# Designing a minibinder against a STAS domain

The surface covered here is a mostly helical face of a STAS domain-containing protein from Gammaproteobacteria, a mix of hydrophobic, polar and charged side chains with a short loop at one edge. A 76-residue minibinder lies across it, using three strands and nearby loops. Nothing here is measured in a lab: structures and outcomes alike are computed predictions.

Target sequence: MSTEIKLPENLTIHHIEDHFNELNQLFNNAENAIKIEASAVETIDSAGLQTLLVLIKNSRDNEKSISWENPVKIIQTSADKLGLSQALLLTSNSGPSIET

Starting binder: SNTYYALIIHAEYDPKTGKTKIIIALIEEEGSDLKMHVFEFEVEKPEDVVEVFEYFMNAGNITVEEIREFIKKFKN

A model of the two together, with the target as the first chain:
Amino acid sequence: MSTEIKLPENLTIHHIEDHFNELNQLFNNAENAIKIEASAVETIDSAGLQTLLVLIKNSRDNEKSISWENPVKIIQTSADKLGLSQALLLTSNSGPSIET
Amino acid sequence: SNTYYALIIHAEYDPKTGKTKIIIALIEEEGSDLKMHVFEFEVEKPEDVVEVFEYFMNAGNITVEEIREFIKKFKN
């Protein structure tokens, strides 16, 4: 059973406390598989990326699987700039086709 | 295996006031969960920004109380 967790529009230092509290609760409540749905994301900075990294690592340490859904370009390019793409699991072959 | 700990430091210069806003976000484990603590303060000069970064870069596992004590020197 997978849980879809939708990322907010602005994952930046100025909004990070409220978003962390909300996302941490959602990640903790997910049982087995998490789909990170990112279509709404318009801005992200290093604080947002590091927060996601901590949440992803914590979830995987608790034996939950993580996948991305609609990882918009701003997330991918920002992660690439900081060398975090592999740690954030953004180097997968999540193609444009979502037939499955 | 490892205890989760992340310290995020953001500095934002405001040309209208000539001051720099510092935002610190500490993510740490509390019991079996993660908690974030956010601190916001201003510093007057670029040298103060360097002091803030050097303090946190040289710190080990810094506590909320230690951050609060450090920030006091910049409050007016």

Each mutant is built on the best design so far, the incumbent, and compared with it. Substitutions are always in the binder.

1. Briefly, what does I8V+I27P+L34V do to predicted binding? Result: it impairs it severely. In the incumbent, Ile8 rests on the target's Ala47 and Gln50, Ile27 on its Phe20, Thr51 and Val54, and Leu34 on its Phe20 and Asn58. The mutant cannot be placed reliably. Valine shortens two of these side chains and proline tends to disrupt strands, but their effects cannot be separated.

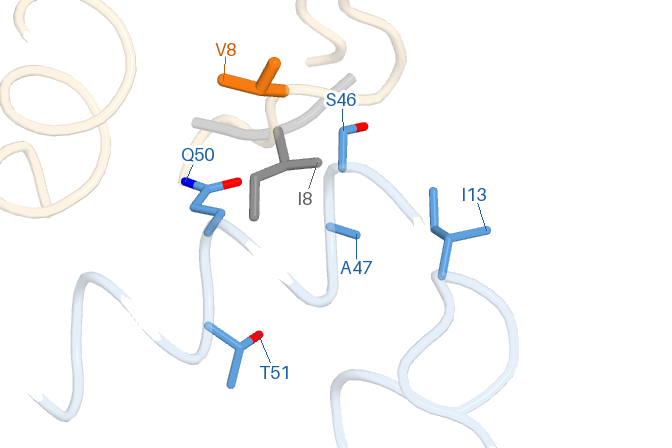
I8V near target Ile13, Ala47, Gln50 and Thr51, with the old side chain in gray, the new one in orange and target residues in blue. Throughout, dashed lines are the polar contacts of just the one model drawn; a bond that most other predictions lack is treated as absent in the text.

2. Is L7Y+I8V+L34D predicted to bind less well than the incumbent? Result: yes, far less well. Leu7 only grazes the target's Gln50, while Ile8 and Leu34 sit squarely in the interface. No dependable pose emerges. Putting a charged aspartate beside the target's Phe20 is a plausible cost, though it is not tested alone.

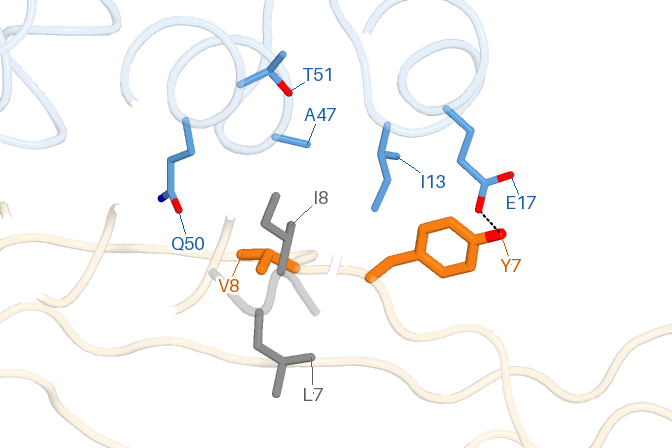
I8V and L7Y near target Ile13, Glu17, Ala47, Gln50 and Thr51.

3. Where does Y5E stand against the incumbent in predicted binding? Result: about level. Tyr5 has no lasting contact, whereas Glu5 leans on the target's Val54, and the binder's Leu34 now reaches target Leu55. Meanwhile the binder's Tyr4 loses its contacts with target Lys57 and its packing on target Asn58. Gains and losses appear to cancel, and the incumbent stays.

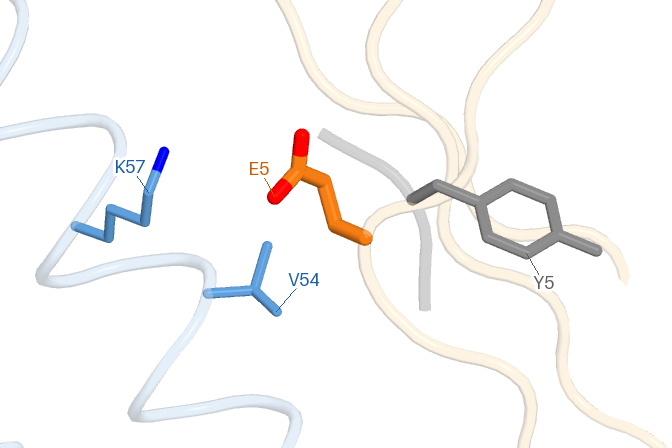
Y5E beside target Val54 and Lys57.

4. Does I8V+I23E+L34K improve predicted binding? Result: no, it is a large regression. Ile23 normally lies against the target's Ile13, and Leu34 against its Phe20. Both become charged while Ile8 shrinks, and the complex has no trustworthy arrangement. Charges are costly to bury against hydrophobic partners, which may be the trouble.

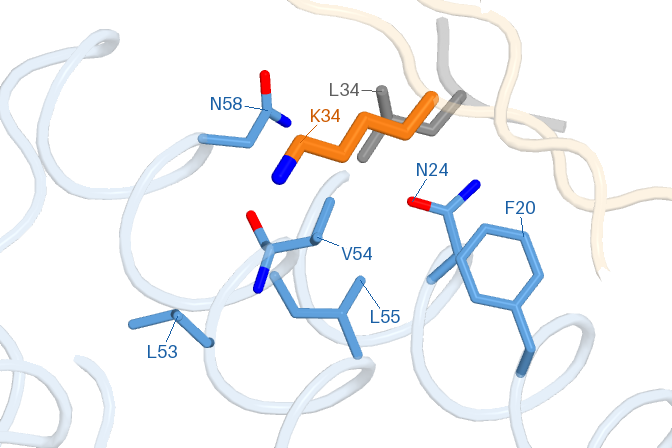
L34K, with the mutant laid onto the earlier design's pose, near target Phe20, Asn24, Val54, Leu55 and Asn58.

5. What is the predicted effect of Y5E+E29K+S32K on binding? Result: a large improvement. None of the old side chains holds a steady contact. Now Glu5 touches the target's Val54 and forms a salt bridge with its Lys57, and Lys29 forms another with its Asp61. Lys32 makes backbone hydrogen bonds with target Asn58 and Asn62 and lies against the latter. The binder's Tyr4 and Leu34 shift contacts as in mutant 3. Since Y5E alone is neutral, the gain seems to need at least one lysine. All three substitutions carry forward.

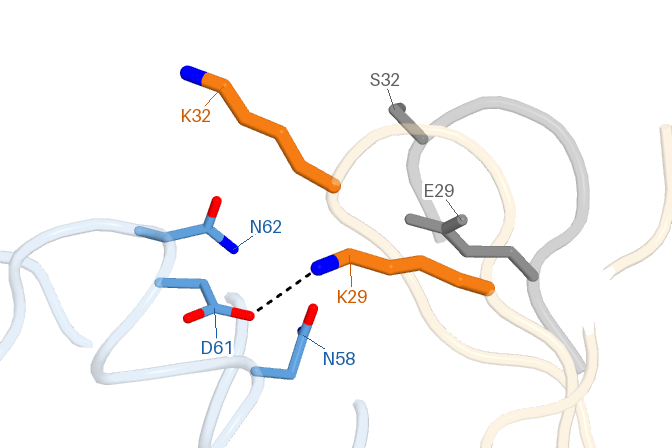
S32K and E29K with target Asn58, Asp61 and Asn62.

6. Is K45R expected to bind less well than the incumbent? Result: no, about as well. Neither lysine nor arginine at this loop position engages the target, and the charge is unchanged. Lys45 stays.

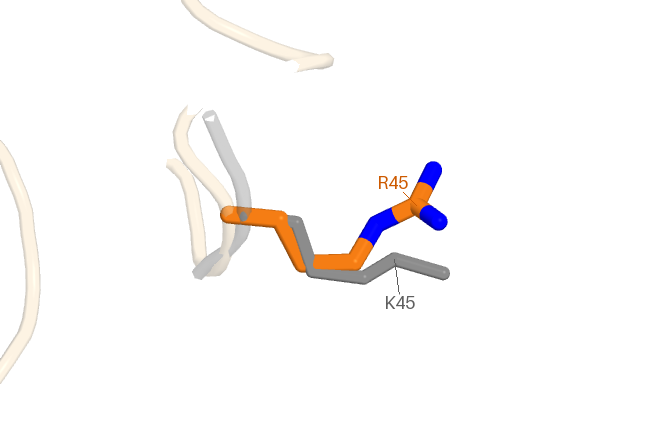
K45R, with no target residue close enough to be drawn.

7. Where do the predictions place A6L+E12Q+D33A relative to the incumbent? Result: far behind. Leu6 meets the target's Gln50 and Val54 more fully than alanine does, but the binder's Ile8 loses Gln50. Gln12 gives up the hydrogen bond from Glu12 to target His14, and Ala33 cannot replace those from Asp33 to target Asn24 and Asn28. The lost polar contacts may outweigh the added packing.

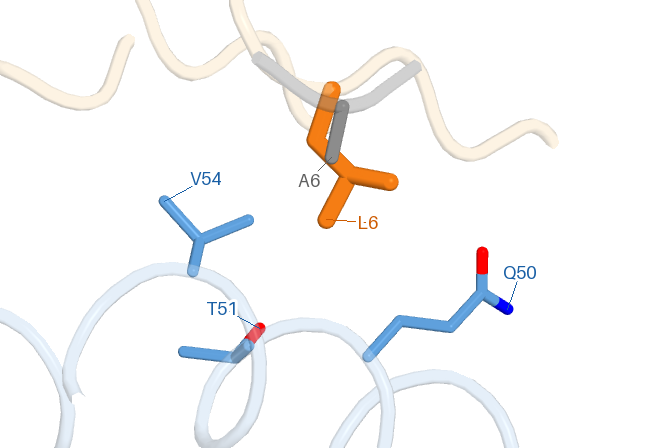
A6L beside target Gln50, Thr51 and Val54.

8. Is E5Y an improvement in predicted binding? Result: no, a large step back. The restored tyrosine touches the target's Val54, Lys57 and Asn58 and hydrogen-bonds to Asp61 and the Asn58 backbone. However, the salt bridge to target Lys57 goes, as does the bond from the binder's Asp33 to target Asn28. The same two residues perform alike in mutant 3, so the value of Glu5 apparently depends on having Lys29, Lys32 or both.

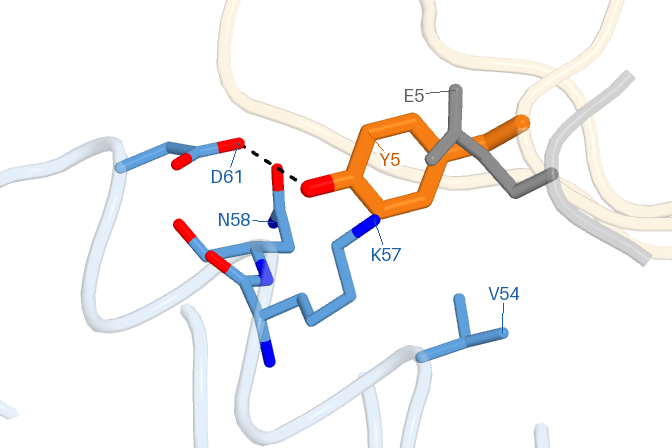
E5Y among target Val54, Lys57, Asn58 and Asp61.

9. In short, how does L34Q affect predicted binding? Result: it impairs it greatly. Leu34 nestles among the target's Phe20, Val54, Leu55 and Asn58. Gln34 still touches Asn58 and hydrogen-bonds to target Asn24, but loses the hydrophobic partners, and the binder's Lys32 lets go of target Asn58 and Asn62. This lone substitution suggests that leucine both fills a greasy patch and steadies the neighboring loop.

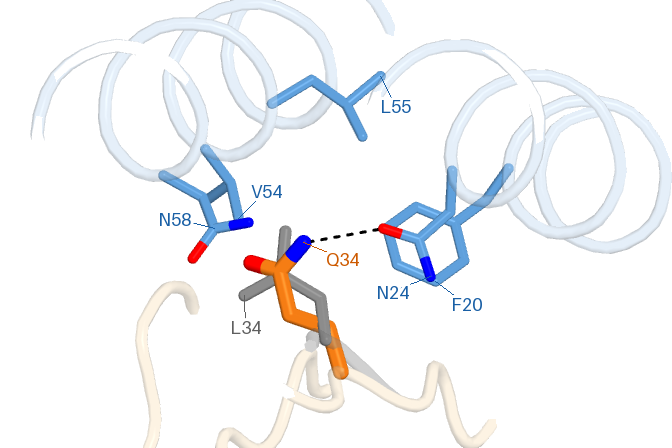
L34Q among target Phe20, Asn24, Val54, Leu55 and Asn58.

10. Does H10Q+E12S+K29Q bind less well in the predictions? Result: yes, much less well. Gln10 keeps the packing that His10 has on the target's Ile13. Ser12 drops the hydrogen bond to target His14, and uncharged Gln29 trades the salt bridge with target Asp61 for a glancing touch on Asn58. Either loss could contribute.

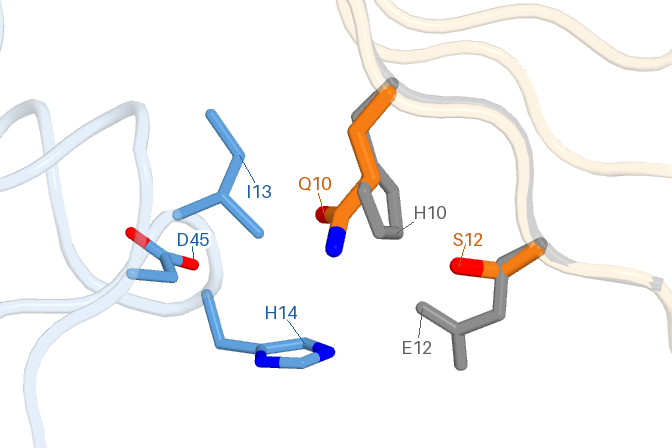
H10Q and E12S near target Ile13, His14 and Asp45.

11. How does K32R compare with the incumbent in predicted binding? Result: roughly level. Arginine keeps the backbone hydrogen bonds with the target's Asn58 and Asn62 and the packing on Asn62. Either long, basic side chain seems to serve, and Lys32 is retained.

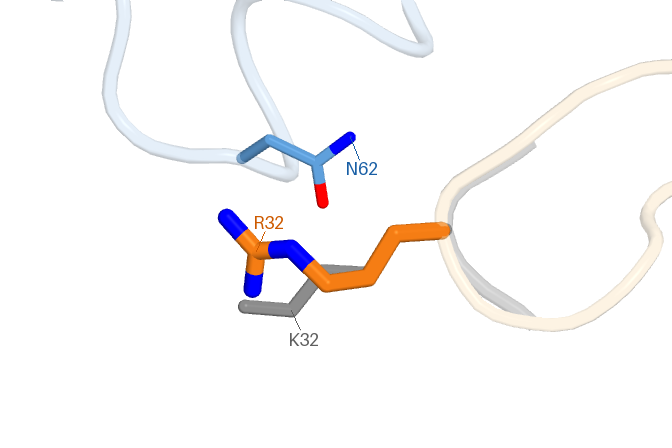
K32R beside target Asn62.

12. Does E5D+K29L+V38E make for better predicted binding? Result: no, far worse. The shorter Asp5 loses the salt bridge to the target's Lys57 and only brushes Val54, while Leu29 cannot pair with target Asp61. Glu38 still lies against target Glu17, as valine does, but brings like charges together. The binder's Lys32 also loses its contacts. All three substitutions plausibly worsen the charge match.

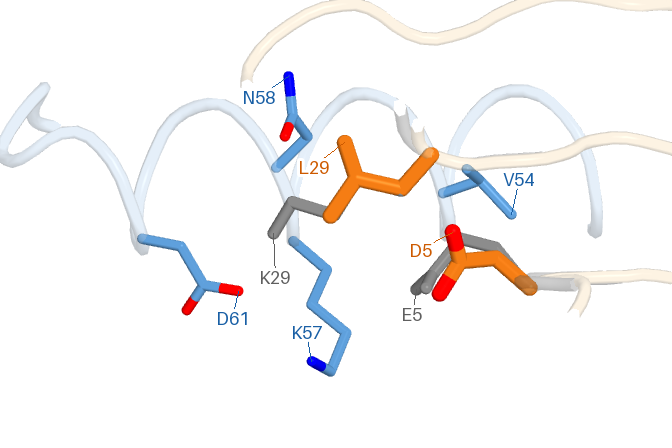
K29L and E5D near target Val54, Lys57, Asn58 and Asp61.

13. What does K32Q+L34Y+K35Y do to predicted binding? Result: it impairs it sharply. In the incumbent, Lys32 holds the target's Asn58 and Asn62, Leu34 fills the patch around its Phe20, and Lys35 just skims that ring. The mutant finds no convincing placement. Tyrosine may be too bulky or polar for position 34, but the other substitutions cloud that reading.

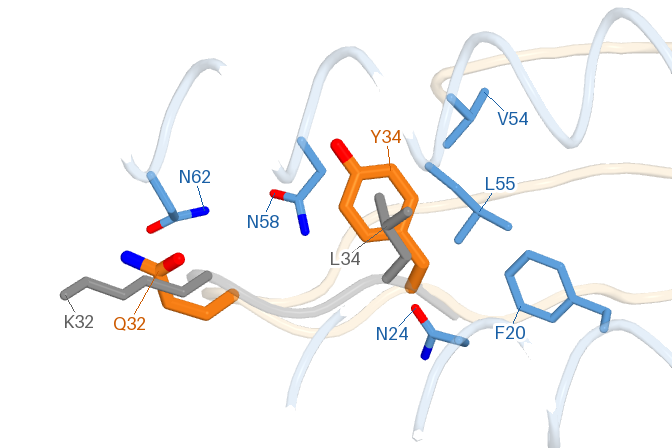
L34Y and K32Q near target Phe20, Asn24, Val54, Leu55, Asn58 and Asn62.

14. Is E5D+L7H+K32R predicted to bind less well than the incumbent? Result: yes, less well. Asp5 stays on the target's Val54 but has no salt bridge to Lys57. His7, like leucine, scarcely meets target Gln50, and Arg32 preserves the loop's contacts. With K32R neutral alone, the shortened acid is the likelier cause, although L7H is not excluded.

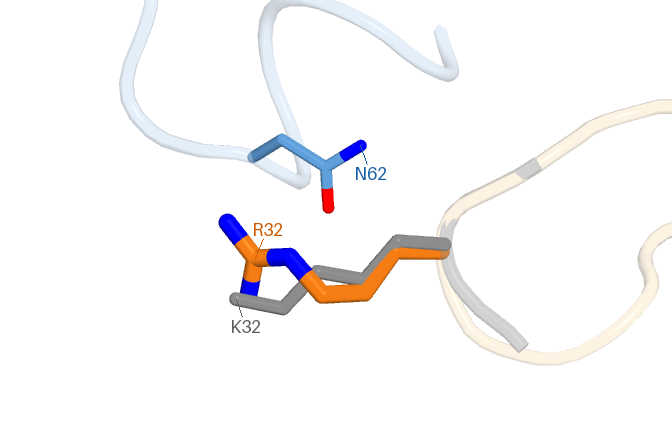
K32R next to target Asn62.

15. Where does Y13F+A25I+E30V stand in predicted binding? Result: ahead of the incumbent. Ile25 reaches the target's Ile13, which alanine does not, and the binder's Ile27 picks up target Thr51. Positions 13 and 30 of the binder have no lasting contact before or after. Extra hydrophobic packing is a reasonable explanation, though A25I is not isolated. All three substitutions join the incumbent.

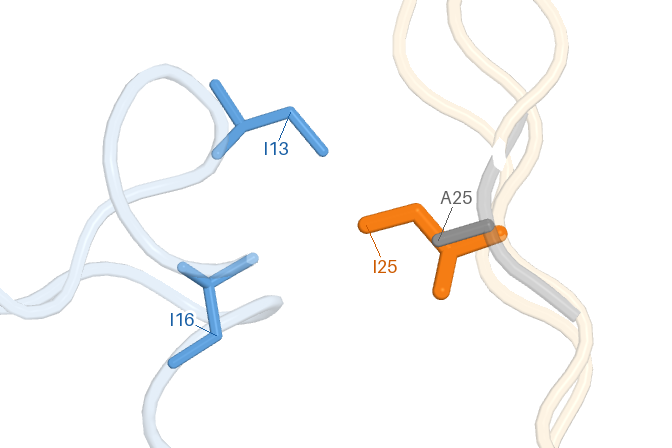
A25I near target Ile13 and Ile16.

16. Does L26R improve predicted binding? Result: yes, it is an improvement. Neither Leu26 nor Arg26 has a steady target contact, and the binder's Ile27 even loses its packing on target Phe20. The contacts do not account for the gain. Arg26 carries forward.

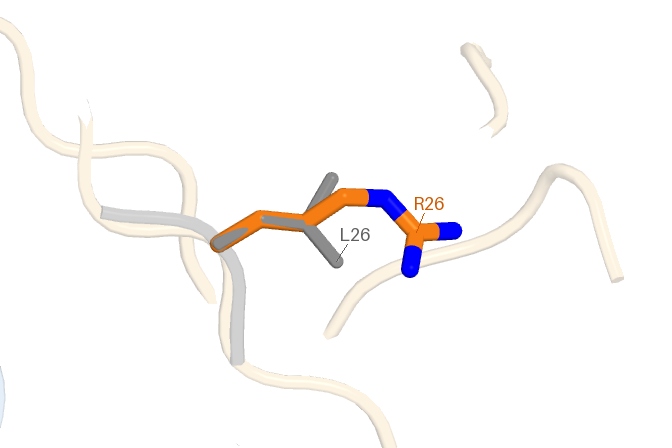
L26R, with no target residue near enough to show.

17. Briefly, how does I8V+I27E+K29R change predicted binding? Result: it impairs it heavily. Val8 keeps the target's Ala47 and Gln50. Arg29 keeps the salt bridge with target Asp61 and packs on it, but loses the hydrogen bond that Lys29 now makes to target Asn58. Glu27 hydrogen-bonds to target Thr51 while leaving Val54, and the binder's Met36 gains target Ile16. A charge in the hydrophobic middle of the interface is the main suspect, though unproven.

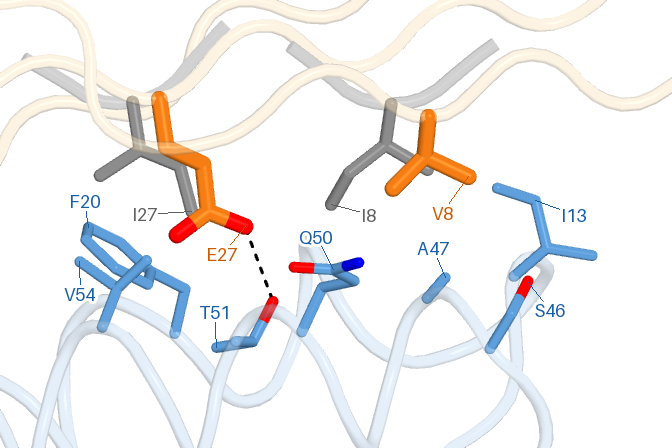
I8V and I27E near target Ile13, Phe20, Ala47, Gln50, Thr51 and Val54.

The best design overall is mutant 16, which carries Y5E+Y13F+A25I+L26R+E29K+E30V+S32K. It is predicted to bind far better than the start, with a confidently modelled interface.

Final binder: SNTYEALIIHAEFDPKTGKTKIIIIRIEKVGKDLKMHVFEFEVEKPEDVVEVFEYFMNAGNITVEEIREFIKKFKN

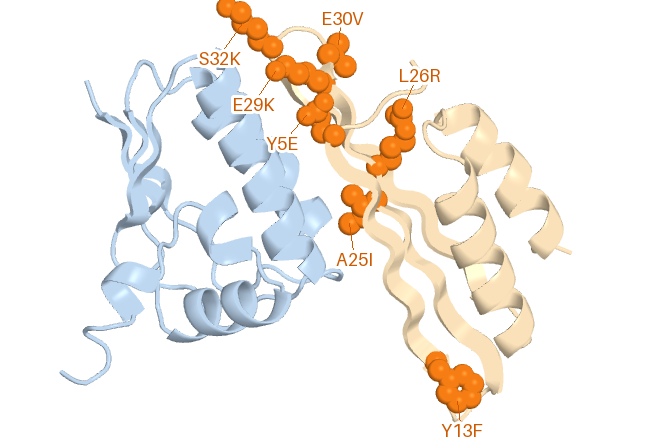
The final complex, with the target in pale blue, the binder in pale orange and side chains that differ from the start as orange spheres.

So what does this target want? The predictions favor a hydrophobic center. The clearest case is the binder's Leu34, against target Phe20, Val54 and Leu55. Around it, the binder's Ile27 covers target Thr51 and Val54, Met36 covers Phe20, and Ile8 covers Ala47 and Gln50. The binder's His10, Ile23 and Ile25 gather around target Ile13.

At the rim, the predictions favor matched polar side chains: lysine at binder position 29 for target Asp61, lysine or arginine at 32 by target Asn62, Asp33 for target Asn24 and Asn28, and Glu12 for target His14. Most of these are tested only in combination. With the two lysines present, glutamate is preferred to tyrosine at position 5, and probably to aspartate, although its salt bridge to target Lys57 does not persist in the final model. Arg26 is favored for no evident reason.

The predictions argue against glutamine at binder position 34 and, less directly, against proline at 27, charges at 23, 27 or 34, and an acid at 38 facing target Glu17. The final design still has Glu40 near that same target residue, a possible repulsion left untested.